Interviewer: One arginine stands out on the surface we are discussing. It is a positive charge amid leucines, valines and alanines, on a DUF3572 domain-containing protein from Pseudomonadota. The binder is a nanobody. What are the two starting sequences?

Designer: Both are numbered sequentially along the chain shown, so the nanobody numbers follow no antibody scheme.
Target sequence: MRDRDSNEDAEALALRALVWTLVEPDRAMRLLSVTGLEPHDLRARASDPTVLSAALGFLENHEPDLIACAESLGVKPEALVRAHAKLDQGEFEA
Starting nanobody: DVQLVESGGGLVQPGGSLRLSCAASESIGSIQLLAWYRQGPGEQRELVAVIANEATANYADSVKGRFTISRDNAKNMVYLLMSNLRPEDTAVYYCNRILGGPWGQGTQVTVSS

Computed backbone of the complex, before any changes:
């Protein structure tokens, strides 16, 4: 954990969750299908809060994946839910 | 438009180690997600490891704990350190952007006793 309680923590956690999702091919395909994201969105905009929020939303709606992701990342599932809520607020748009 | 050239493959005994390199033709600092894939004989290409710009990485279950992906943006390089190699790791290995194409020639890794 790099920082304590900051928006960078939500974005960093979300990116870790996205990377976890993309490694398993069936899960990655479900992400694209459910979110409407395209491969170029992931390649160019993975750090974009809208892409990160979409990835967390996908996990939140698929409880087994949410739990598995949280375990892999060493966090509780509610940390992913809180990160999603934080990115969804849009307060960090420049 | 970025060209990625893989190298470092070879023949290795089970339990051995190998480090693959991927040289980019231009800066990779703007590429958020880079990955290693592999394709074994008669198999579909599969993602092996992915790494983000800030070094966050993840791995396919089949290689977790044995492989390490890294990147050096200053040198425009991506690496895959492979340890405790097994015959089922035999494949042509490719580096690319996540879910990317076109593919390079790859580098052959053969694990054989």
């Amino acid at each position: 954990m790099r920082d304590r309680d900051s928006n960078e923590d939500a974005e960093a956690l979300a990116l870790r969750a996205l990377v976890w999702t993309l490694v398993e091919p069936d899960r990655a395909m479900r992400l694209l299908s459910v979110t409407g994201l395209e491969p170029h969105d992931l390649r160019a905009r993975a750090s974009d809060p809208t892409v990160l929020s979409a990835a967390l939303g996908f996990l939140e709606n698929h409880e087994p994946d949410l739990i598995a992701c949280a375990e892999s990342l060493g966090v509780k599932p509610e940390a992913l839910v809180r990160a999603h809520a934080k990115l969804d607020q849009g307060e960090f748009e420049a | 438009d970025v060209q990625l050239v893989e190298s470092g493959g070879g023949l290795v005994q089970p339990g051995g180690s190998l480090r693959l390199s991927c040289a980019a033709s231009e800066s990779i600092g703007s590429i958020q997600l880079l990955a290693w894939y592999r394709q074994g004989p008669g198999e579909q290409r599969e993602l092996v490891a992915v790494i983000a710009n800030e070094a966050t990485a993840n791995y396919a279950d089949s290689v977790k704990g044995r492989f390490t992906i890294s990147r050096d943006n200053a040198k425009n390089m991506v690496y895959l350190l492979m340890s405790n190699l097994r015959p089922e790791d035999t494949a042509v290995y490719y580096c690319n952007r996540i879910l990317g194409g076109p593919w390079g020639q790859g580098t052959q890794v053969t694990v054989s006793s």
Everything said here about structure or binding is computed; none of it is measured.

Interviewer: Where does the starting nanobody, our first template, meet the target?

Designer: The arginine is Arg43. In the model, CDR3 gathers around it: binder Arg97 packs on it despite the like charge, and Ile98 and Leu99 each reach it with a backbone hydrogen bond. Ile98 also covers target Leu22 and Leu42, while Leu99 covers Leu32 and Pro39. In CDR1, Leu33 sits on Leu42 and Ala46, and Gln32 on Ala46. CDR2 lies along the helix bearing Leu15, Arg16, Val19, Trp20 and Val23, and framework Leu47 adds a contact with Val23.

Interviewer: Trial 1 combines Leu33Arg in CDR1 with Glu54Gln and Tyr59Thr in CDR2. How does it fare?

Designer: The set is predicted to be strongly damaging, so the template stays. Leu33 had packed on target Leu42 and Ala46, Glu54 on Leu15, and Tyr59 had only grazed Val23. The model settles on no reliable pose for the variant, so its new contacts can't be read. A charged arginine probably suits the nonpolar patch under Leu33 poorly, but the three swaps can't be separated.

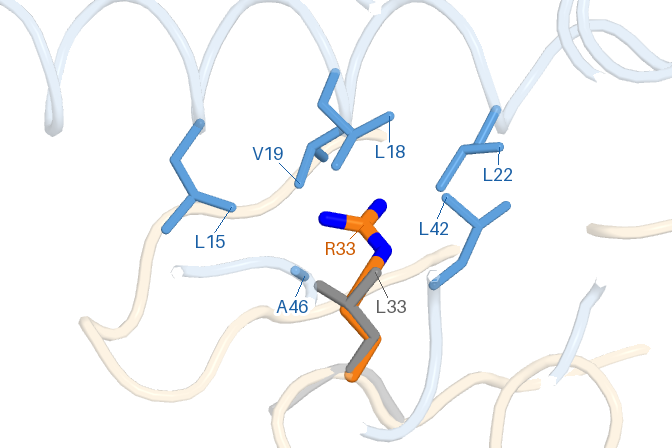
Leu33Arg laid onto the earlier design's pose, near target Leu22, Leu42 and Ala46, with the old side chain gray, the new one orange and the target blue. Here and below, any dashes link polar atoms that lie close in one sampled model; some don't hold up in repeat predictions, and the text doesn't count them.

Interviewer: Trial 2 is a single swap in CDR3, Leu99Arg. What does it do?

Designer: It is expected to reduce affinity severely, and the template is kept. Leu99 had rested on target Leu32 and Pro39, with its backbone bonded to Arg43. With arginine there, the modelled complex loses its definition. A likely reason is that a charged side chain is a poor partner for that nonpolar pair.

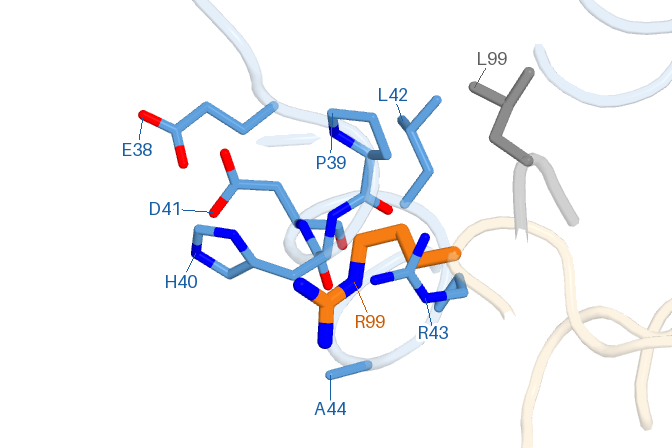
Leu99Arg laid onto the earlier design's pose, near target Pro39, Leu42 and Arg43.

Interviewer: Trial 3 stays at that position with a nonpolar residue, Leu99Ile. And here?

Designer: Also strongly damaging, by prediction; leucine remains in the template. The same contacts with Leu32, Pro39 and Arg43 were at stake, and again no dependable pose emerges. Isoleucine is as nonpolar as leucine but branches differently, so side-chain shape may matter here as well as greasiness.

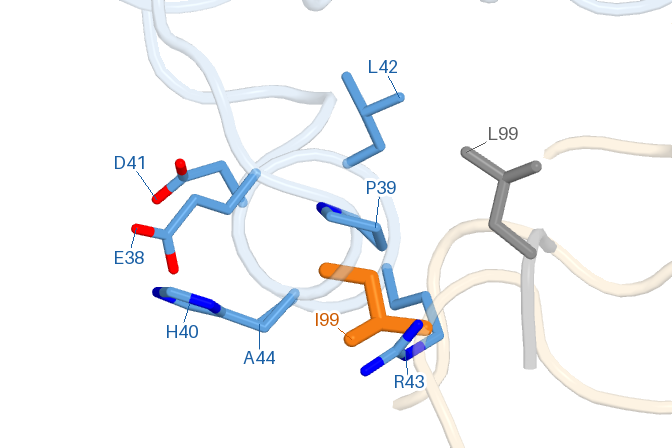
Leu99Ile laid onto the earlier design's pose, near target Pro39, Leu42 and Arg43.

Interviewer: Trial 4 goes to the edge of CDR2 with Tyr59Trp. What changes?

Designer: Very little: the swap is predicted to be tolerated, with affinity about level, and the template is unchanged. Tyrosine only brushed target Val23, and tryptophan does the same. Nearby, Thr56 picks up Leu15 while Glu54 lets it go. The larger aromatic ring seems to find nothing more to hold.

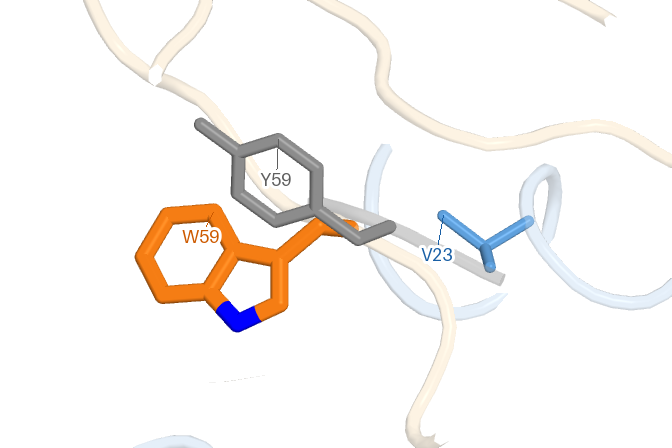
Tyr59Trp beside target Val23.

Interviewer: Trial 5 joins Glu54Gln and Thr56Ser in CDR2 with Gly100Lys in CDR3. The result?

Designer: Strongly damaging, according to the predictions, so none of the three is carried forward. Before the change, Glu54 packed on target Leu15, Thr56 on Arg16 and Val19, and Gly100 lightly touched Arg43. The variant's pose is too uncertain to show what replaces them. Lysine beside Arg43 puts two positive charges close together, a plausible cost, though the blame can't be assigned.

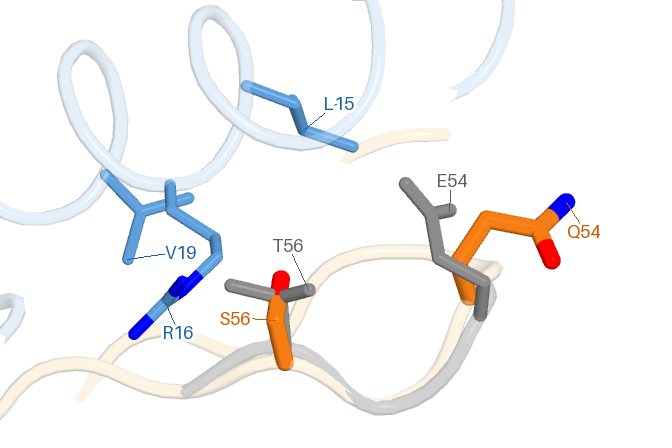
Thr56Ser and Glu54Gln laid onto the earlier design's pose, near target Leu15, Arg16 and Val19.

Interviewer: Trial 6 pairs two CDR3 swaps, Arg97Gly and Leu99Met, with Tyr59Ser in CDR2. How does that go?

Designer: The trio is expected to reduce affinity plainly, and the template holds. Arg97 had packed on target Arg43, Leu99 on Leu32 and Pro39, and Tyr59 had hardly met Val23. Glycine has no side chain to pack with, which may contribute. With no trustworthy pose, the separate effects stay hidden.

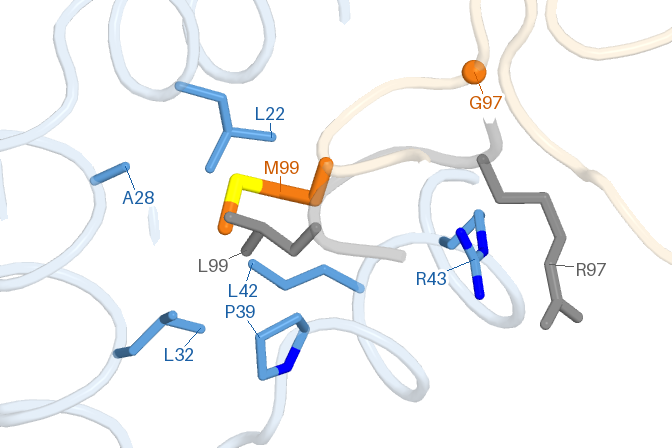
Leu99Met and Arg97Gly near target Leu32, Pro39 and Arg43.

Interviewer: Trial 7 takes one swap from each loop: Leu33Met, Ala52Gln and Arg97Leu. What follows?

Designer: A plainly damaging outcome is predicted, and the template keeps all three original residues. Leu33 covered target Leu42 and Ala46, Ala52 sat against Leu15, and Arg97 lay on Arg43. The new arrangement is unresolved. Glutamine is bigger and more polar than alanine, perhaps a poor match for Leu15, but this trial can't isolate it.

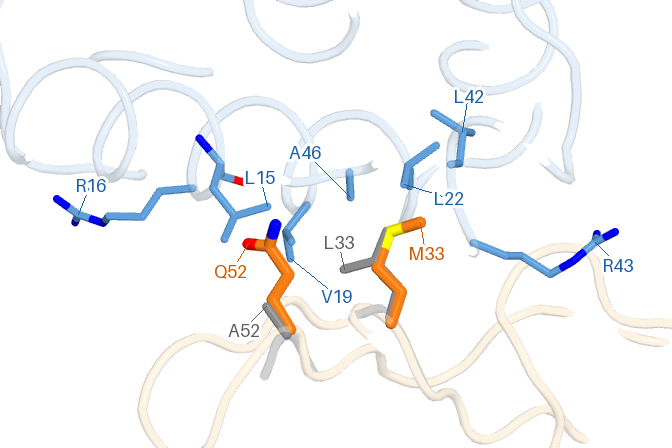
Leu33Met and Ala52Gln laid onto the earlier design's pose, near target Leu15, Leu42 and Ala46.

Interviewer: Trial 8 swaps among nonpolar residues with Val50Ile and Ile98Leu, and adds Glu54Leu. Does the template change?

Designer: No, since the combination is predicted to be damaging by a clear margin. In the template, Val50 packs on target Val19, Glu54 on Leu15, and Ile98 on Leu22, Leu42 and Arg43. The variant yields no firm pose. All three new residues are nonpolar, so greasiness alone evidently isn't enough; the contacts don't say which swap hurts.

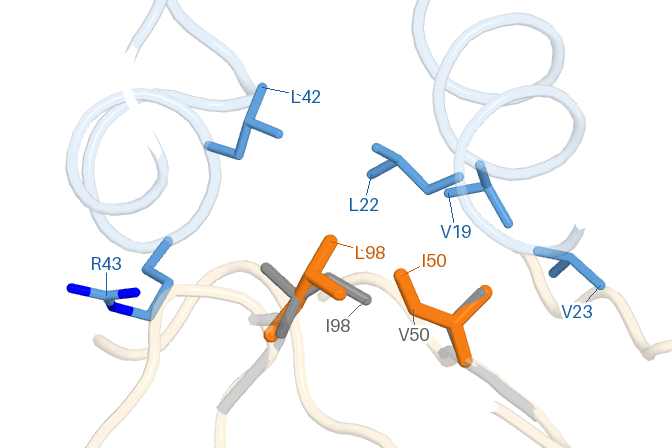
Ile98Leu and Val50Ile laid onto the earlier design's pose, near target Val19, Leu22 and Leu42.

Interviewer: Trial 9 brings Ala52Val and Tyr59Arg in CDR2 together with Leu99Lys in CDR3. What is the verdict?

Designer: Affinity is expected to fall heavily, and the template stays put. Ala52 had touched target Leu15, Tyr59 had skimmed Val23, and Leu99 had covered Leu32 and Pro39. No clear pose replaces that. Lysine, like the arginine of trial 2, would set a charge against a nonpolar pair, a probable though unisolated cause.

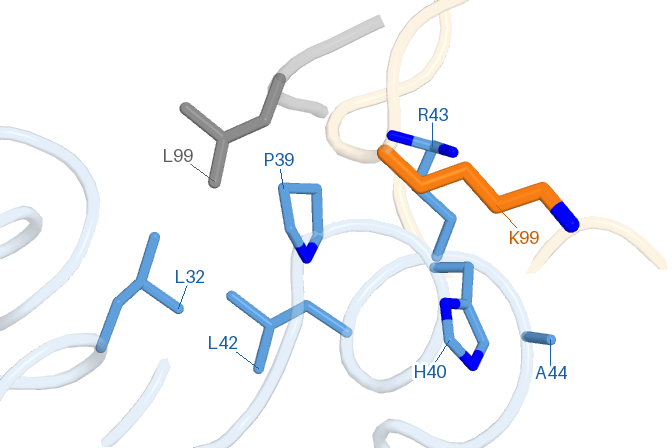
Leu99Lys laid onto the earlier design's pose, near target Leu32, Pro39 and Arg43.

Interviewer: Trial 10 puts in two aromatics, Leu33Phe and Leu99Phe, plus Gly100Lys. How do they do?

Designer: Together they are predicted to be strongly damaging, and they are dropped. The two leucines had packed on target Leu42 and Ala46 and on Leu32 and Pro39, while Gly100 barely met Arg43. The variant's contacts remain unclear. Phenylalanine is bulkier than leucine and may not fit these spots, but the lysine could equally be at fault.

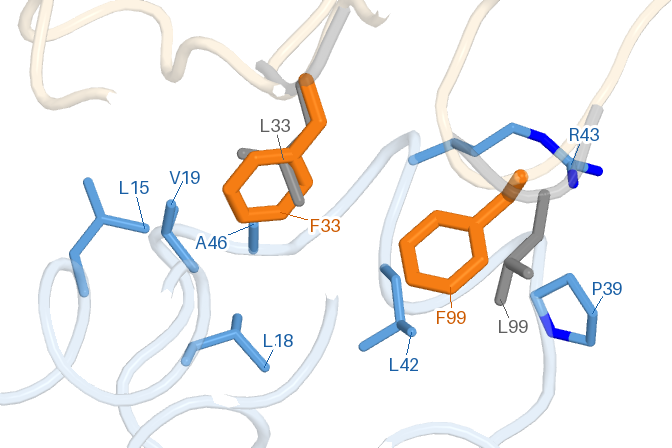
Leu99Phe and Leu33Phe laid onto the earlier design's pose, near target Pro39, Leu42 and Ala46.

Interviewer: Trial 11 is a single swap in CDR2, Asn58Ala. What happens?

Designer: It is predicted to be strongly advantageous, and Ala58 joins the template. Asparagine had packed on target Val19, Trp20 and Val23; alanine keeps only Val19. Elsewhere, binder Lys64 gains a hydrogen bond to target Ser72. Fewer contacts at the swapped position yet a better prediction suggests that a polar side chain is costly against these nonpolar residues.

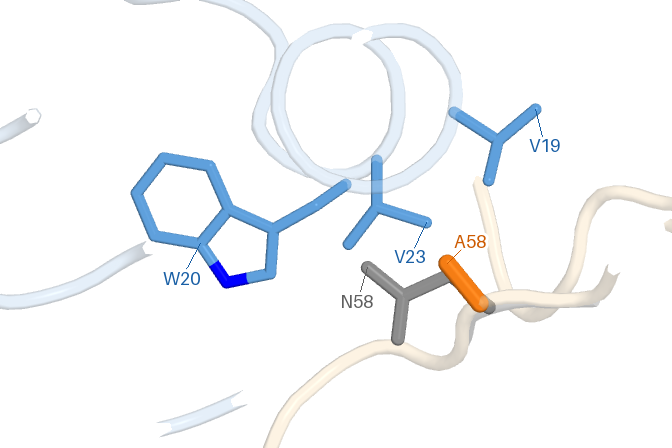
Asn58Ala near target Val19, Trp20 and Val23.

Interviewer: On that new template, trial 12 tries Leu33Thr, Val50Leu and Leu99Thr. The outcome?

Designer: A large loss of affinity is expected, so the template, with Ala58, carries on. Leu33 had held target Leu42 and Ala46, Val50 had held Val19, and Leu99 had held Leu32 and Pro39. The model can't place the variant with confidence. Threonine is smaller and more polar than leucine, which probably weakens nonpolar packing, though the swaps came as a set.

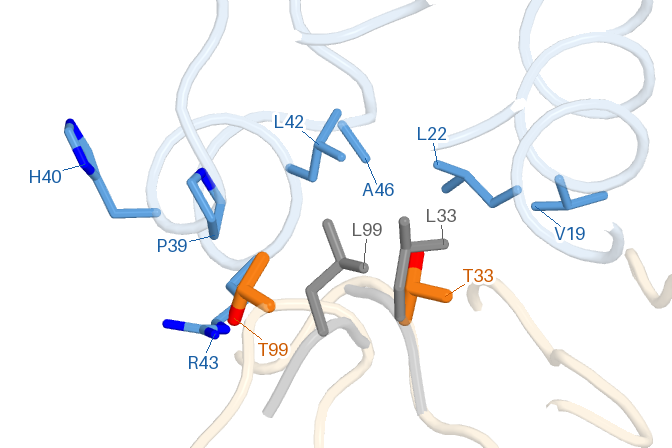
Leu99Thr and Leu33Thr laid onto the earlier design's pose, near target Pro39, Leu42 and Ala46.

Interviewer: Trial 13 combines Gln32Tyr in CDR1, Glu54Asn in CDR2 and Ile98Tyr in CDR3. What do these do?

Designer: The set is expected to enhance affinity greatly, and all three enter the template. Tyr32 keeps a backbone bond with target Arg43 and the packing on Ala44, and adds Ala46 and Ser47. Tyr98 still covers Leu22 and Leu42 and keeps its backbone bond to Arg43; its side chain also hydrogen-bonds to the backbone of Leu22. Asn54 merely grazes Leu15, where Glu54 had no steady contact in this template. Val50 and Ala58 both gain Val23, while Leu99 loses Leu32. Tyrosine's mix of aromatic and polar character may suit the site, but the credit is shared.

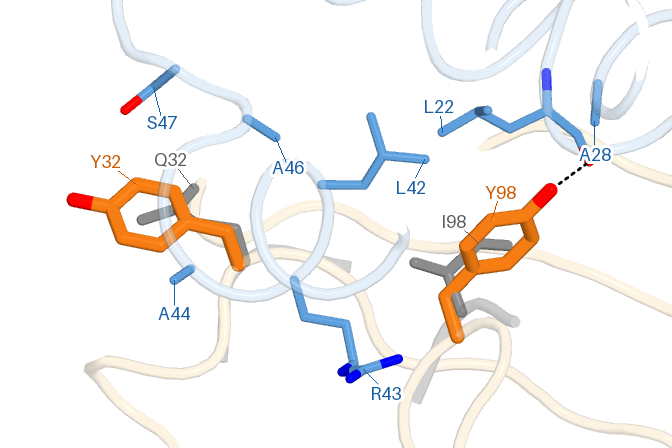
Gln32Tyr and Ile98Tyr near target Leu22, Leu42, Arg43 and Ala46.

Interviewer: Trial 14 sets Leu33Gly, Tyr59Phe and Tyr98Lys on this template. How does it compare?

Designer: It is predicted to be strongly damaging, and the template keeps Leu33, Tyr59 and Tyr98. At stake were Leu33's packing on target Leu42 and Ala46 and all of Tyr98's contacts with Leu22, Leu42 and Arg43; Tyr59 touched Val23 only faintly. No settled pose appears. Glycine removes a nonpolar side chain and lysine brings a charge, so either could plausibly hurt.

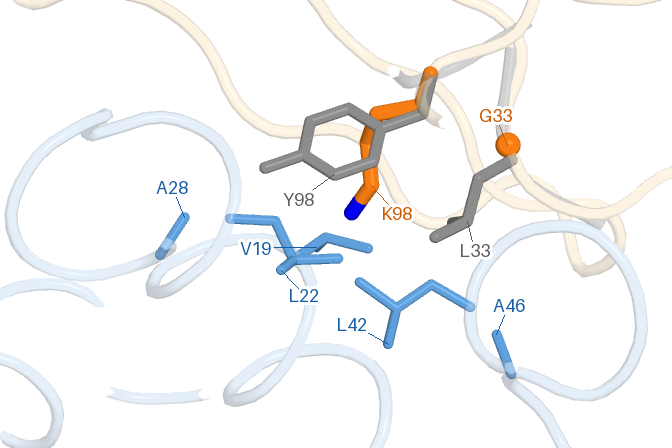
Tyr98Lys and Leu33Gly laid onto the earlier design's pose, near target Leu22, Leu42 and Ala46.

Interviewer: Trial 15 changes two CDR1 neighbors, Ile31Glu and Tyr32Glu, along with Tyr59Phe. What comes of it?

Designer: The trio is predicted to be advantageous by a plain margin, and the template takes it on. Glu32 gives up Tyr32's contacts with target Ala44, Ala46 and Ser47 but packs on Arg43. Glu31 shifts from a faint touch on Arg43 to faint ones on Ala46 and Ser47, and Phe59 grazes Val23 as tyrosine did. Thr56 gains Val19. Negative charge near Arg43 is a likely help, though no swap was tried alone.

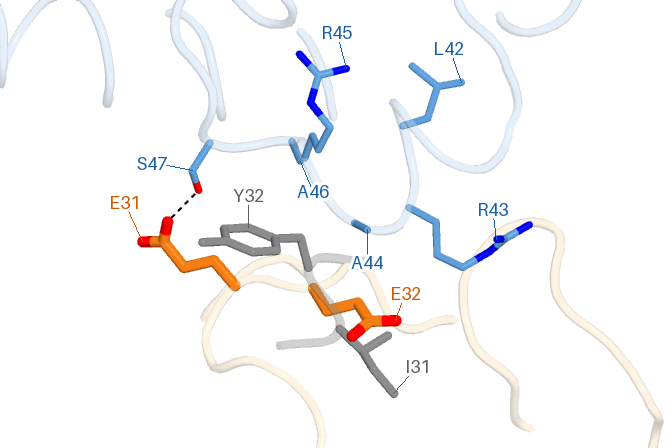
Tyr32Glu and Ile31Glu near target Arg43, Ala46 and Ser47.

Interviewer: Trial 16 offers Leu33Gln, Ala57Val and Gly100Arg. Do they join the template?

Designer: They don't, because the set is expected to reduce affinity severely. Leu33 had packed on target Leu42 and Ala46 and shared a backbone bond with Arg43. Gln33 makes only faint contacts with Val19, Leu22, Arg43 and Ala46. Val57 brushes Val19 just as Ala57 did. Arg100 packs on Arg43, where like charges probably repel, but its share of the loss is unknown.

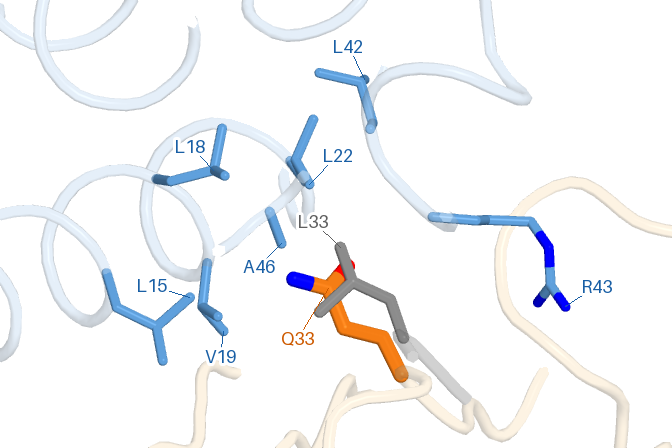
Leu33Gln near target Leu22, Leu42, Arg43 and Ala46.

Interviewer: Which design stands as the overall best?

Designer: The template from trial 15, predicted to be far better than the start. It carries Ile31Glu, Gln32Glu, Glu54Asn, Asn58Ala, Tyr59Phe and Ile98Tyr.
Final nanobody: DVQLVESGGGLVQPGGSLRLSCAASESIGSEELLAWYRQGPGEQRELVAVIANNATAAFADSVKGRFTISRDNAKNMVYLLMSNLRPEDTAVYYCNRYLGGPWGQGTQVTVSS

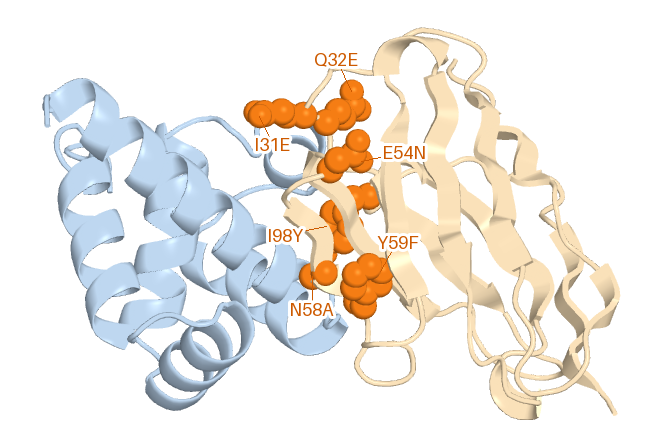
The whole final complex, target pale blue and nanobody pale orange, with side chains that differ from the start as orange spheres.

Interviewer: What, then, does this target want from a binder?

Designer: The predictions favor nonpolar side chains of the right shape over its leucines, valines and alanines, with negative charge near Arg43. Binder Leu99, against Pro39, has the clearest case: arginine and isoleucine each fail there alone. Leu33, against Leu42 and Ala46, is best left as leucine, since every set that replaces it does worse, though always with other swaps.

Along the helix with Val19 and Val23, small nonpolar residues look right. Ala58 is the one gain seen in isolation; Val50 and Ala52 are worth keeping, on the weaker evidence of combined trials. Position 98 appears to suit tyrosine, which reaches Leu22 and Leu42, and position 32 glutamate, facing Arg43. Both arrived in winning sets, so their own shares are unproven. Position 59 matters less: tryptophan is neutral there, and phenylalanine appears in both a winning and a losing set.

What to avoid is charge against the nonpolar patches, and probably added positive charge at Gly100, where lysine and arginine appear only in losing sets. Arg97 is a caution against making that a blanket rule. It sits close to Arg43 with like charge, yet both sets that replace it do worse, and the contacts don't explain why.